# Fitting a minibinder to a charged surface on a Nudix hydrolase domain

How can a small helical protein grip a surface where acidic side chains, an arginine and small nonpolar patches lie side by side? Covering a nonpolar patch releases water, but covering a charge is costly unless it finds a partner. This is the problem posed by a helix and its neighbouring loops in the target, a Nudix hydrolase domain-containing protein from Streptomyces.

Target sequence: MRRRVSAYAVVTRRDALLLTRLSAASPVFTPGLWHLPGGGIDPGEQPVEALARELAEETGLTLTGARLLDARTYAARRNGIDWHLVGLFYAVEVAPGTPVVVEAEGSTAAVAWRPRSGLTGAELSPAAADALTLLAHPAR

Starting binder, 72 residues: RRLSEEEVARLKAELAERVKAADDPEGAMKQFRREVYQIGAYNVIGPLVREYYKLRREDPEVAEKQARARRQ

Folding the sequences together gives this model.
Amino acid sequence: MRRRVSAYAVVTRRDALLLTRLSAASPVFTPGLWHLPGGGIDPGEQPVEALARELAEETGLTLTGARLLDARTYAARRNGIDWHLVGLFYAVEVAPGTPVVVEAEGSTAAVAWRPRSGLTGAELSPAAADALTLLAHPAR
Amino acid sequence: RRLSEEEVARLKAELAERVKAADDPEGAMKQFRREVYQIGAYNVIGPLVREYYKLRREDPEVAEKQARARRQ
């Protein structure tokens, strides 16, 4: 059993959600799924510090504001490793810009603004699916 | 808090200087980012990350040092 605390960015533009597609380097969730920008909080980092770093690496965008929305847990099994993940969800504002993956050898293969109406649960990580739920019920 | 564009540009130049001088470019980047975060202006972190990856791509000595560090 391994444990991880991650910070996730919920970034919206009109009806689209900013999503990242997982590469083969993904340690927890299945490659090919669409996931949220973010990742593990390193020792000594604050959650928003980690989120700003991960957002820049995975999407090239600059975090300019963040507000904690929710915390959720996930269990996952990958390559014989059982994971217990705590995900911290932030509503995130970004400076203008076109998203592009900056860290080429990382866990992110692609980044895109994905229209929410076109997303299916089968293509989403559990965290990305929960982000859609949070957006549908914002007073939670 | 938000830093001005001039302050951001100065910090990017200082990052470039430190990364080019370091034996461990990624370590230098991490340390500098932490120092800057402590002033409470996380809008600078994105520009710094982009500048760091630009240096890795465009500066052969930085790229070589980073490749060597990753093999360990």
């Amino acid at each position: 059993m391994r444990r991880r605390v991650s910070a996730y960015a919920v970034v919206t533009r009109r009806d689209a959600l900013l999503l990242t597609r997982l590469s083969a380097a993904s340690p927890v969730f299945t490659p090919g799924l669409w996931h949220l920008p973010g990742g593990g909080i390193d020792p000594g980092e604050q959650p928003v510090e980690a989120l700003a770093r991960e957002l820049a690496e995975e999407t090239g965008l600059t975090l300019t504001g963040a507000r904690l929305l929710d915390a959720r847990t996930y269990a996952a099994r990958r390559n014989g490793i059982d994971w217990h993940l705590v995900g911290l969800f932030y509503a995130v504002e970004v400076a203008p810009g076109t998203p592009v993956v900056v860290e080429a050898e990382g866990s992110t293969a692609a980044v895109a603004w994905r229209p929410r109406s076109g997303l299916t649960g089968a293509e989403l990580s559990p965290a990305a699916a929960d982000a859609l739920t949070l957006l549908a019920h914002p007073a939670r | 808090r938000r830093l001005s564009e001039e302050e951001v540009a100065r910090l990017k130049a200082e990052l470039a200087e430190r990364v080019k001088a370091a034996d461990d470019p990624e370590g230098a980047m991490k340390q500098f980012r932490r120092e800057v975060y402590q002033i409470g202006a996380y809008n600078v972190i994105g520009p710094l990350v982009r500048e760091y990856y630009k240096l890795r791509r465009e500066d052969p000595e930085v790229a070589e040092k980073q490749a060597r560090a990753r093999r360990q």

All structures and outcomes here are computed predictions, and none has been measured. Each mutant is made from and compared with the parent sequence, meaning the best design up to that point.

## Helix 4 and the start of helix 3

What does R70Y do in the binder's fourth helix? It is predicted to impair binding. Binder Arg70 forms a salt bridge with target Glu105, which neutral tyrosine cannot do. That loss may be the cause, though the mutant has no reliable pose to inspect.

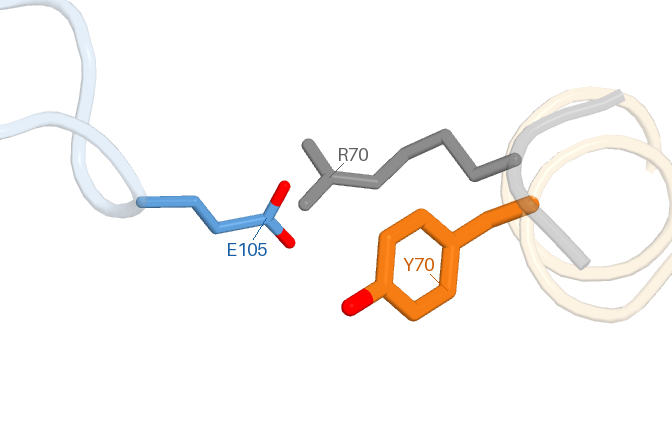
R70Y beside target Glu105, with the old side chain gray, the new one orange and target residues blue. Only one of the repeated predictions is pictured each time, with dashes for its possible hydrogen bonds; the text follows the consensus of the predictions, so the two can differ.

How does Y42I, early in helix 3, fare? This mutant is a far better predicted binder and becomes the parent sequence. Binder Tyr42 lies against target Val48, Leu63 and Thr64, whereas isoleucine rests on Val48 and Ala52 of the target helix. A compact, branched hydrocarbon probably fits this nonpolar patch better than a broad ring bearing a hydroxyl.

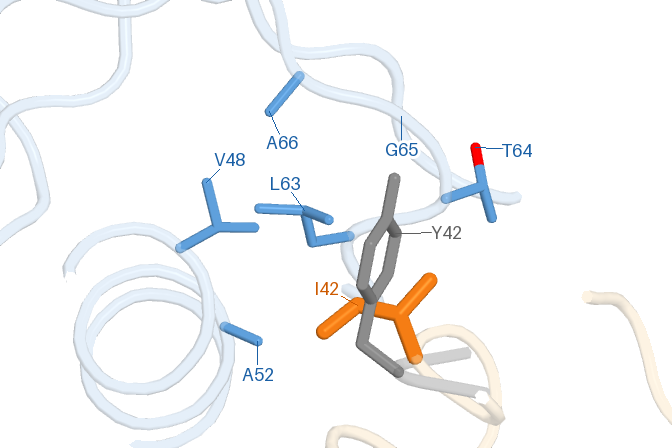
Y42I among target Val48, Ala52, Leu63 and Thr64.

What about N43P, one position along? The mutant ranks lower. Asparagine and proline both just graze target Thr62, Leu63 and Thr64, so direct contacts do not explain it. Among other shifts, binder Ile42 leaves target Val48 and Ala52, which suggests that the rigid proline alters how the helix sits.

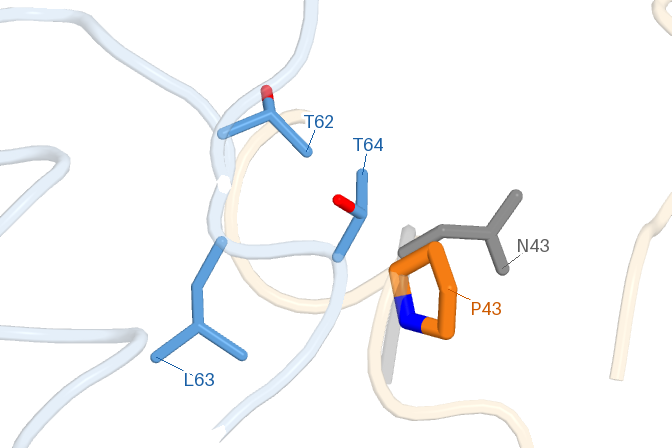
N43P near target Thr62, Leu63 and Thr64.

## Along the target helix and its adjoining loop

What follows from Y37L/V49A, in helices 2 and 3? A much weaker binder is expected. In the parent sequence, Tyr37 covers target Gln46 and Glu49, while binder Val49 meets target Ala56 and Glu57. The mutant cannot be placed with confidence. Both substitutions remove packing surface, and either could be responsible.

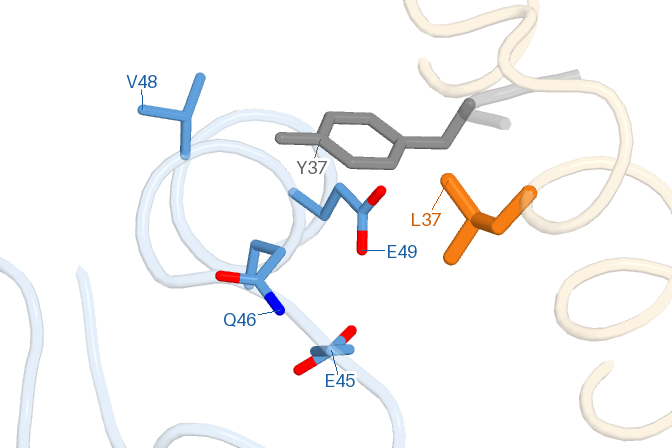
Y37L with target Glu45, Gln46, Val48 and Glu49.

How does helix 3 respond to G46N? The substitution is predicted to be highly damaging. Binder Gly46 only brushes target Ala56 and Thr62, yet asparagine leaves no dependable bound arrangement. A glycine with little contact may mark a place where the chains pass too closely for a side chain.

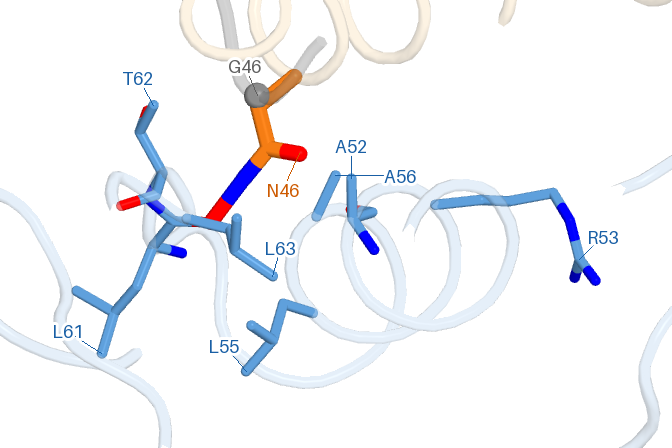
G46N amid target Ala52, Ala56, Thr62 and Leu63.

What happens when R33W/R50L replaces arginines in helices 2 and 3? The mutant ranks far lower. Binder Arg33 pairs with target Glu45 and leans on Arg53 despite their like charges, while tryptophan touches both without a salt bridge. Binder Arg50 hydrogen-bonds to the target's Gly60 backbone and Thr62, whereas leucine simply rests against Ala56, Gly60 and Val102. Polar interactions go at both positions, so this mutant alone cannot assign the cost.

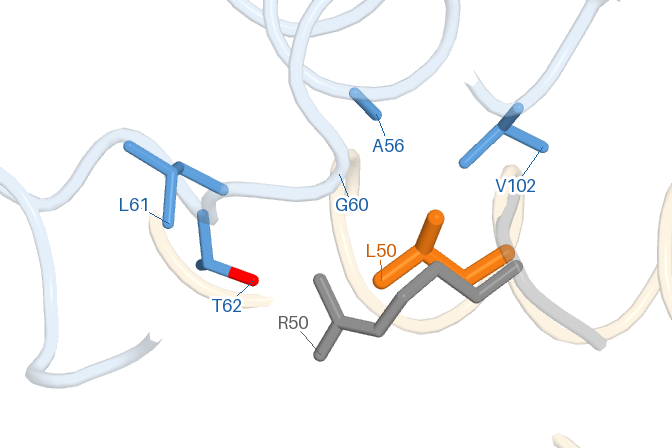
R50L with target Ala56, Gly60, Thr62 and Val102.

What comes of the adjacent helix 2 substitutions R33Y/R34S? They give a far poorer predicted binder, with an uncertain pose. Binder Arg33 and Arg34 form salt bridges with target Glu45 and Glu49, respectively. Neither replacement is charged, and serine probably also lacks the reach that brings Arg34 against target Gly44.

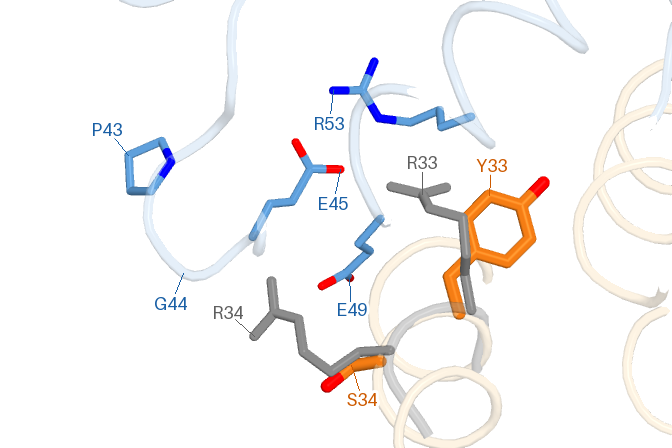
R33Y/R34S laid onto the parent's pose, with target Gly44, Glu45, Glu49 and Arg53.

Does R50I/Y53R, in helix 3, change the outlook? The pair is predicted to be tolerated, ranking about level, and is not carried forward. Binder Ile50 exchanges the arginine's hydrogen bonds for contact with target Ala56. At binder position 53, a ring lying on target Glu57, Val102 and Glu103 gives way to a salt bridge with Glu103. These gains may offset the losses, which include the packing of binder Ile42.

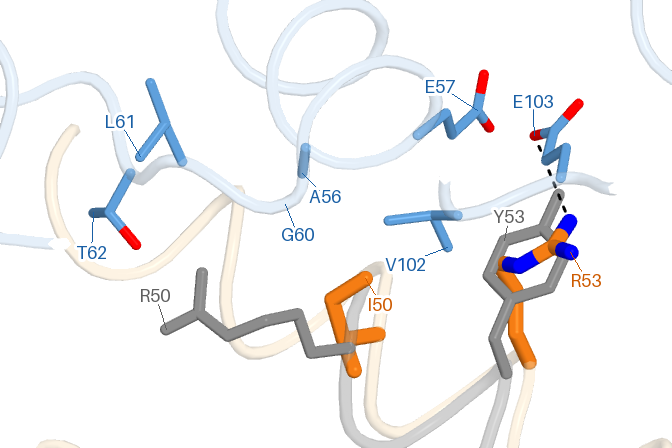
R50I/Y53R with target Ala56, Glu57, Gly60, Thr62, Val102 and Glu103.

And V49L/R50P, in the same helix? Predicted binding is severely impaired, and no trustworthy pose emerges. Leucine adds bulk where valine meets target Ala56 and Glu57. Proline cannot make the arginine's hydrogen bonds and tends to kink a helix, a plausible cause that is not tested separately.

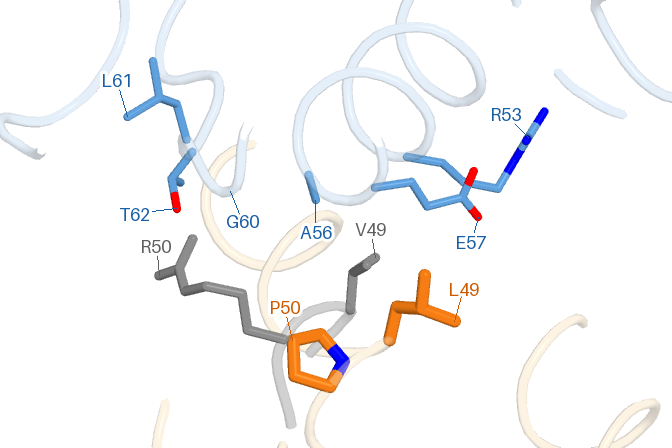
V49L/R50P facing target Ala56, Glu57, Gly60 and Thr62.

## The charged rim and the centre it surrounds

What is the effect of K30M in helix 2? This mutant is expected to be a weaker binder. Binder Lys30 makes only glancing contact with target Asp42, and methionine makes no lasting contact at all. Opposite charges attract across a gap, so the lysine may contribute more than its contact suggests.

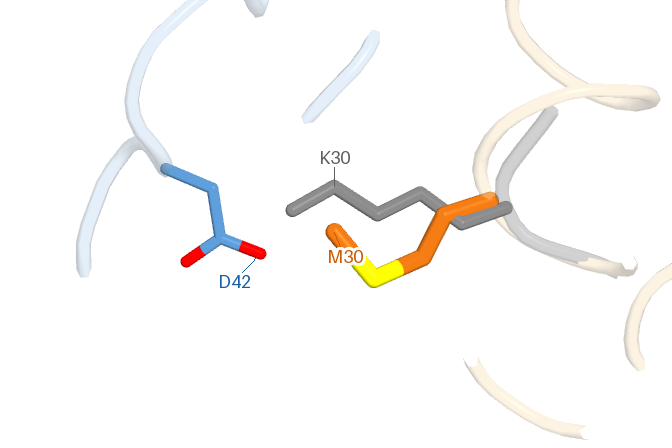
K30M near target Asp42.

How does P47E/V49K, which adds charges to helix 3, compare? It ranks far lower. Binder Pro47 sits against target Thr62, and binder Val49 against target Ala56 and Glu57, but the mutant has no credible placement. Stripping water from the new charges may cost more than any pairing with Glu57 could repay.

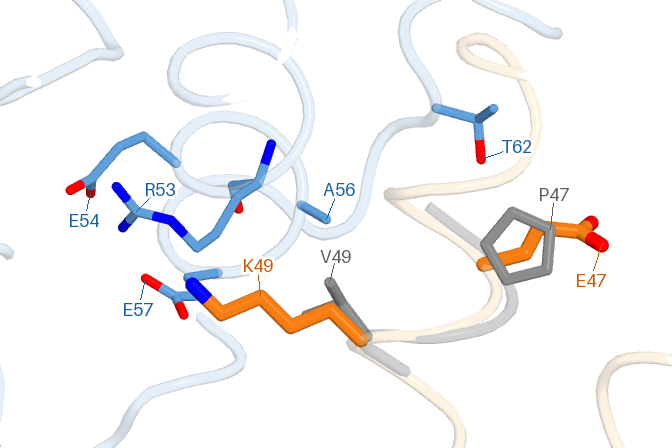
P47E/V49K laid onto the parent's pose, with target Arg53, Ala56, Glu57 and Thr62.

What does V49D do by itself? It is predicted to impair binding greatly. The pose is unresolved, but aspartate would replace valine's nonpolar contact with a negative charge beside target Ala56 and Glu57. Charge burial and repulsion are both likely penalties.

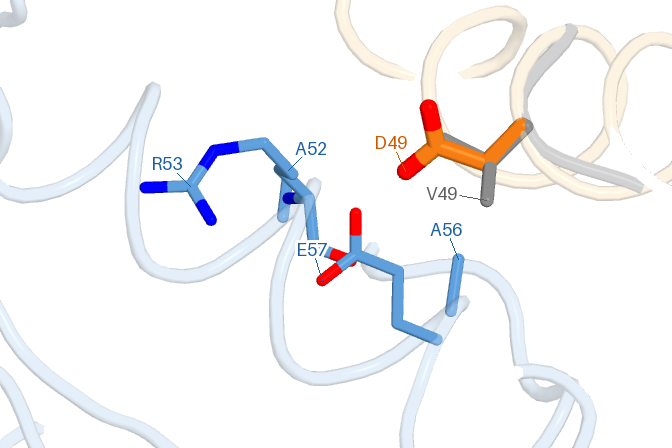
V49D laid onto the parent's pose, with target Ala52, Arg53, Ala56 and Glu57.

How does R33W fare alone, in helix 2? It makes a far poorer predicted binder, this time without a reliable pose. Tryptophan cannot keep the salt bridge to target Glu45, and its rigid ring may fit badly beside target Arg53. This substitution could therefore be enough to account for the R33W/R50L result.

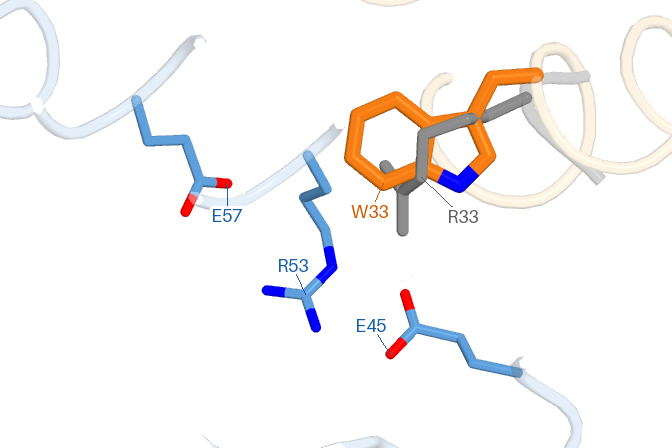
R33W with target Glu45, Arg53 and Glu57.

What results from G46S/R70N, spanning helices 3 and 4? The combination is predicted to be damaging. Binder Ser46 gains hydrogen bonds to the backbone of target Ala52 and Leu63 and touches Thr62. However, binder Asn70 loses the link to target Glu105, and binder Ile42 leaves target Ala52. New hydrogen bonds need not bring a net gain, although either substitution might carry the cost.

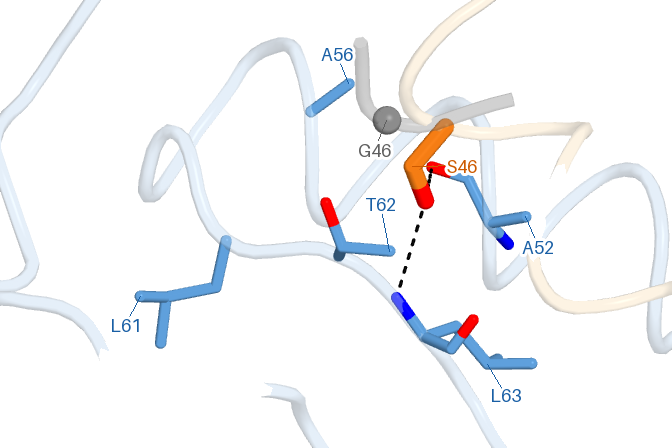
G46S with target Ala52, Thr62 and Leu63.

## Helix 2 and the turn into helix 3

Where does I42K, early in helix 3, rank? Far lower than the parent sequence. Isoleucine lies on target Val48 and Ala52, while the lysine mutant finds no convincing pose. These nonpolar side chains offer a charged amine no partner, which probably explains the drop.

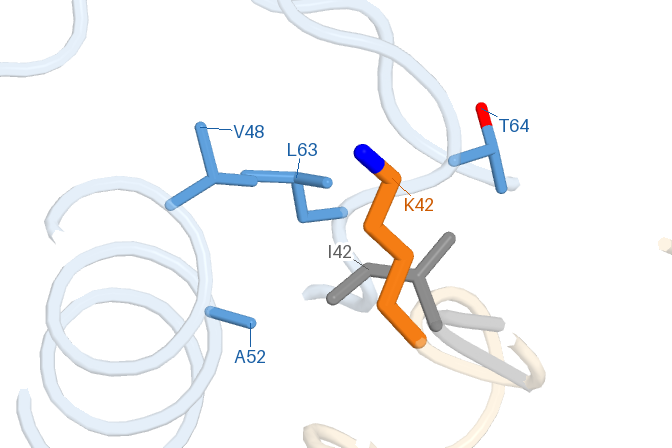
I42K laid onto the parent's pose, with target Val48, Ala52, Leu63 and Thr64.

What does Y37R/G46Y do on either side of the turn? It is expected to give a much weaker binder, whose placement is uncertain. Arginine removes the ring that covers target Gln46 and Glu49. Tyrosine may crowd target Ala56 and Thr62, consistent with the other replacements of binder Gly46.

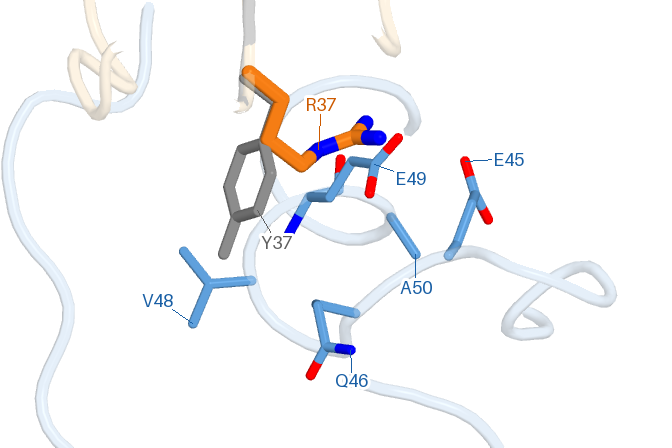
Y37R laid onto the parent's pose, with target Glu45, Gln46, Val48 and Glu49.

What of the polar pair Y37N/V49H? It is predicted to be very damaging. Binder Asn37 keeps contact with target Glu49 but loses Gln46, and binder His49 meets target Arg53 instead of Ala56 and Glu57. Gains elsewhere, including a salt bridge from binder Arg33 to target Asp42, apparently cannot replace the original packing.

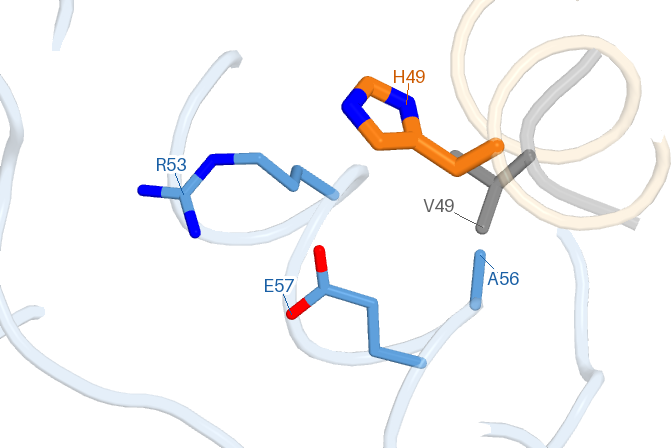
V49H with target Arg53, Ala56 and Glu57.

How does E26K/R33L, in helix 2, perform? It is predicted to improve binding greatly and becomes the parent sequence. Binder Glu26 has no persistent target contact, whereas lysine forms salt bridges with target Glu57 and Glu103. Binder Leu33 gives up the bridge to target Glu45 but still lies against Arg53, now without a like charge. Better charge matching is a reasonable inference, although binder Lys30 now approaches target Arg53, and neither substitution is tested alone.

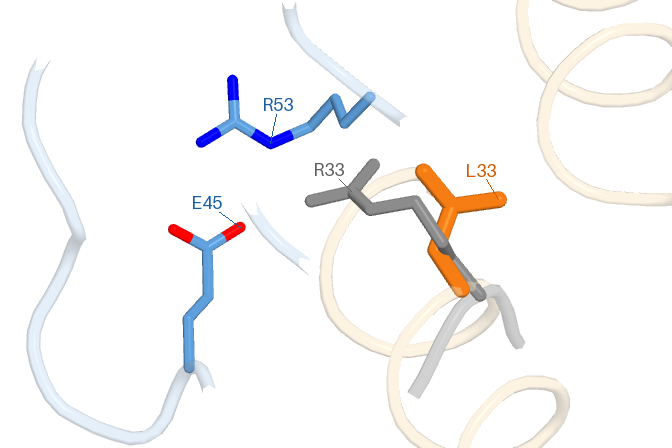
R33L beside target Glu45 and Arg53.

What does N43P do to helix 3 in this background? It is predicted to be tolerated, with about the same rank, and the parent sequence stays. Both residues merely skim target Thr62 and Leu63. Binder Arg34 gains a salt bridge to target Glu49, while binder Ile42 and Arg70 lose target Leu63 and Glu105, respectively. The contacts do not explain why proline is costly in the earlier background and neutral here.

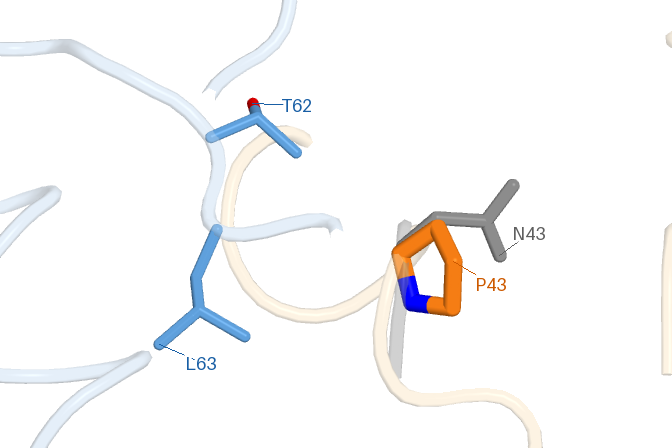
N43P near target Thr62 and Leu63.

## What this target wants from a binder

The best design overall carries E26K/R33L/Y42I and is a far better predicted binder than the start, with a confidently modelled interface.

Final sequence: RRLSEEEVARLKAELAERVKAADDPKGAMKQFLREVYQIGAINVIGPLVREYYKLRREDPEVAEKQARARRQ

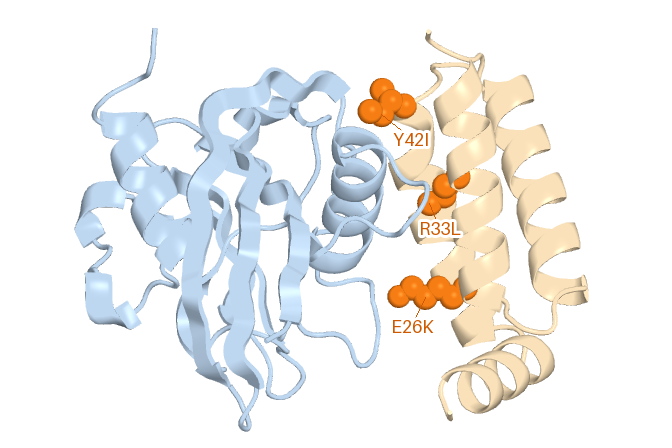
The final complex, with the target pale blue, the binder pale orange and the side chains changed by E26K/R33L/Y42I as orange spheres.

At the centre, the predictions favor compact nonpolar side chains: binder Ile42 on target Ala52 and Leu63, and binder Val49 on target Arg53, Ala56 and Glu57. They also favor keeping glycine at binder position 46. Binder Tyr37, Ile45 and Pro47 extend the packing, though their individual contributions are untested.

Around this centre, the predictions favor positive charges facing the target's acidic residues. Binder Lys26 reaches Glu57 and Glu103, binder Lys30 meets Asp42, and binder Arg56 and Arg70 pair with Glu105. Beside target Arg53, leucine at binder position 33 is favored in combination with Lys26. Binder Arg50 and Tyr53 supply hydrogen bonds, but replacing them together with isoleucine and arginine appears tolerable.

The predictions argue against charge at binder positions 42 and 49, larger residues at 46, a bulky aromatic ring at 33 and removal of the positive side chains at 30 or 70. Less directly, they also disfavor proline in the middle of helix 3.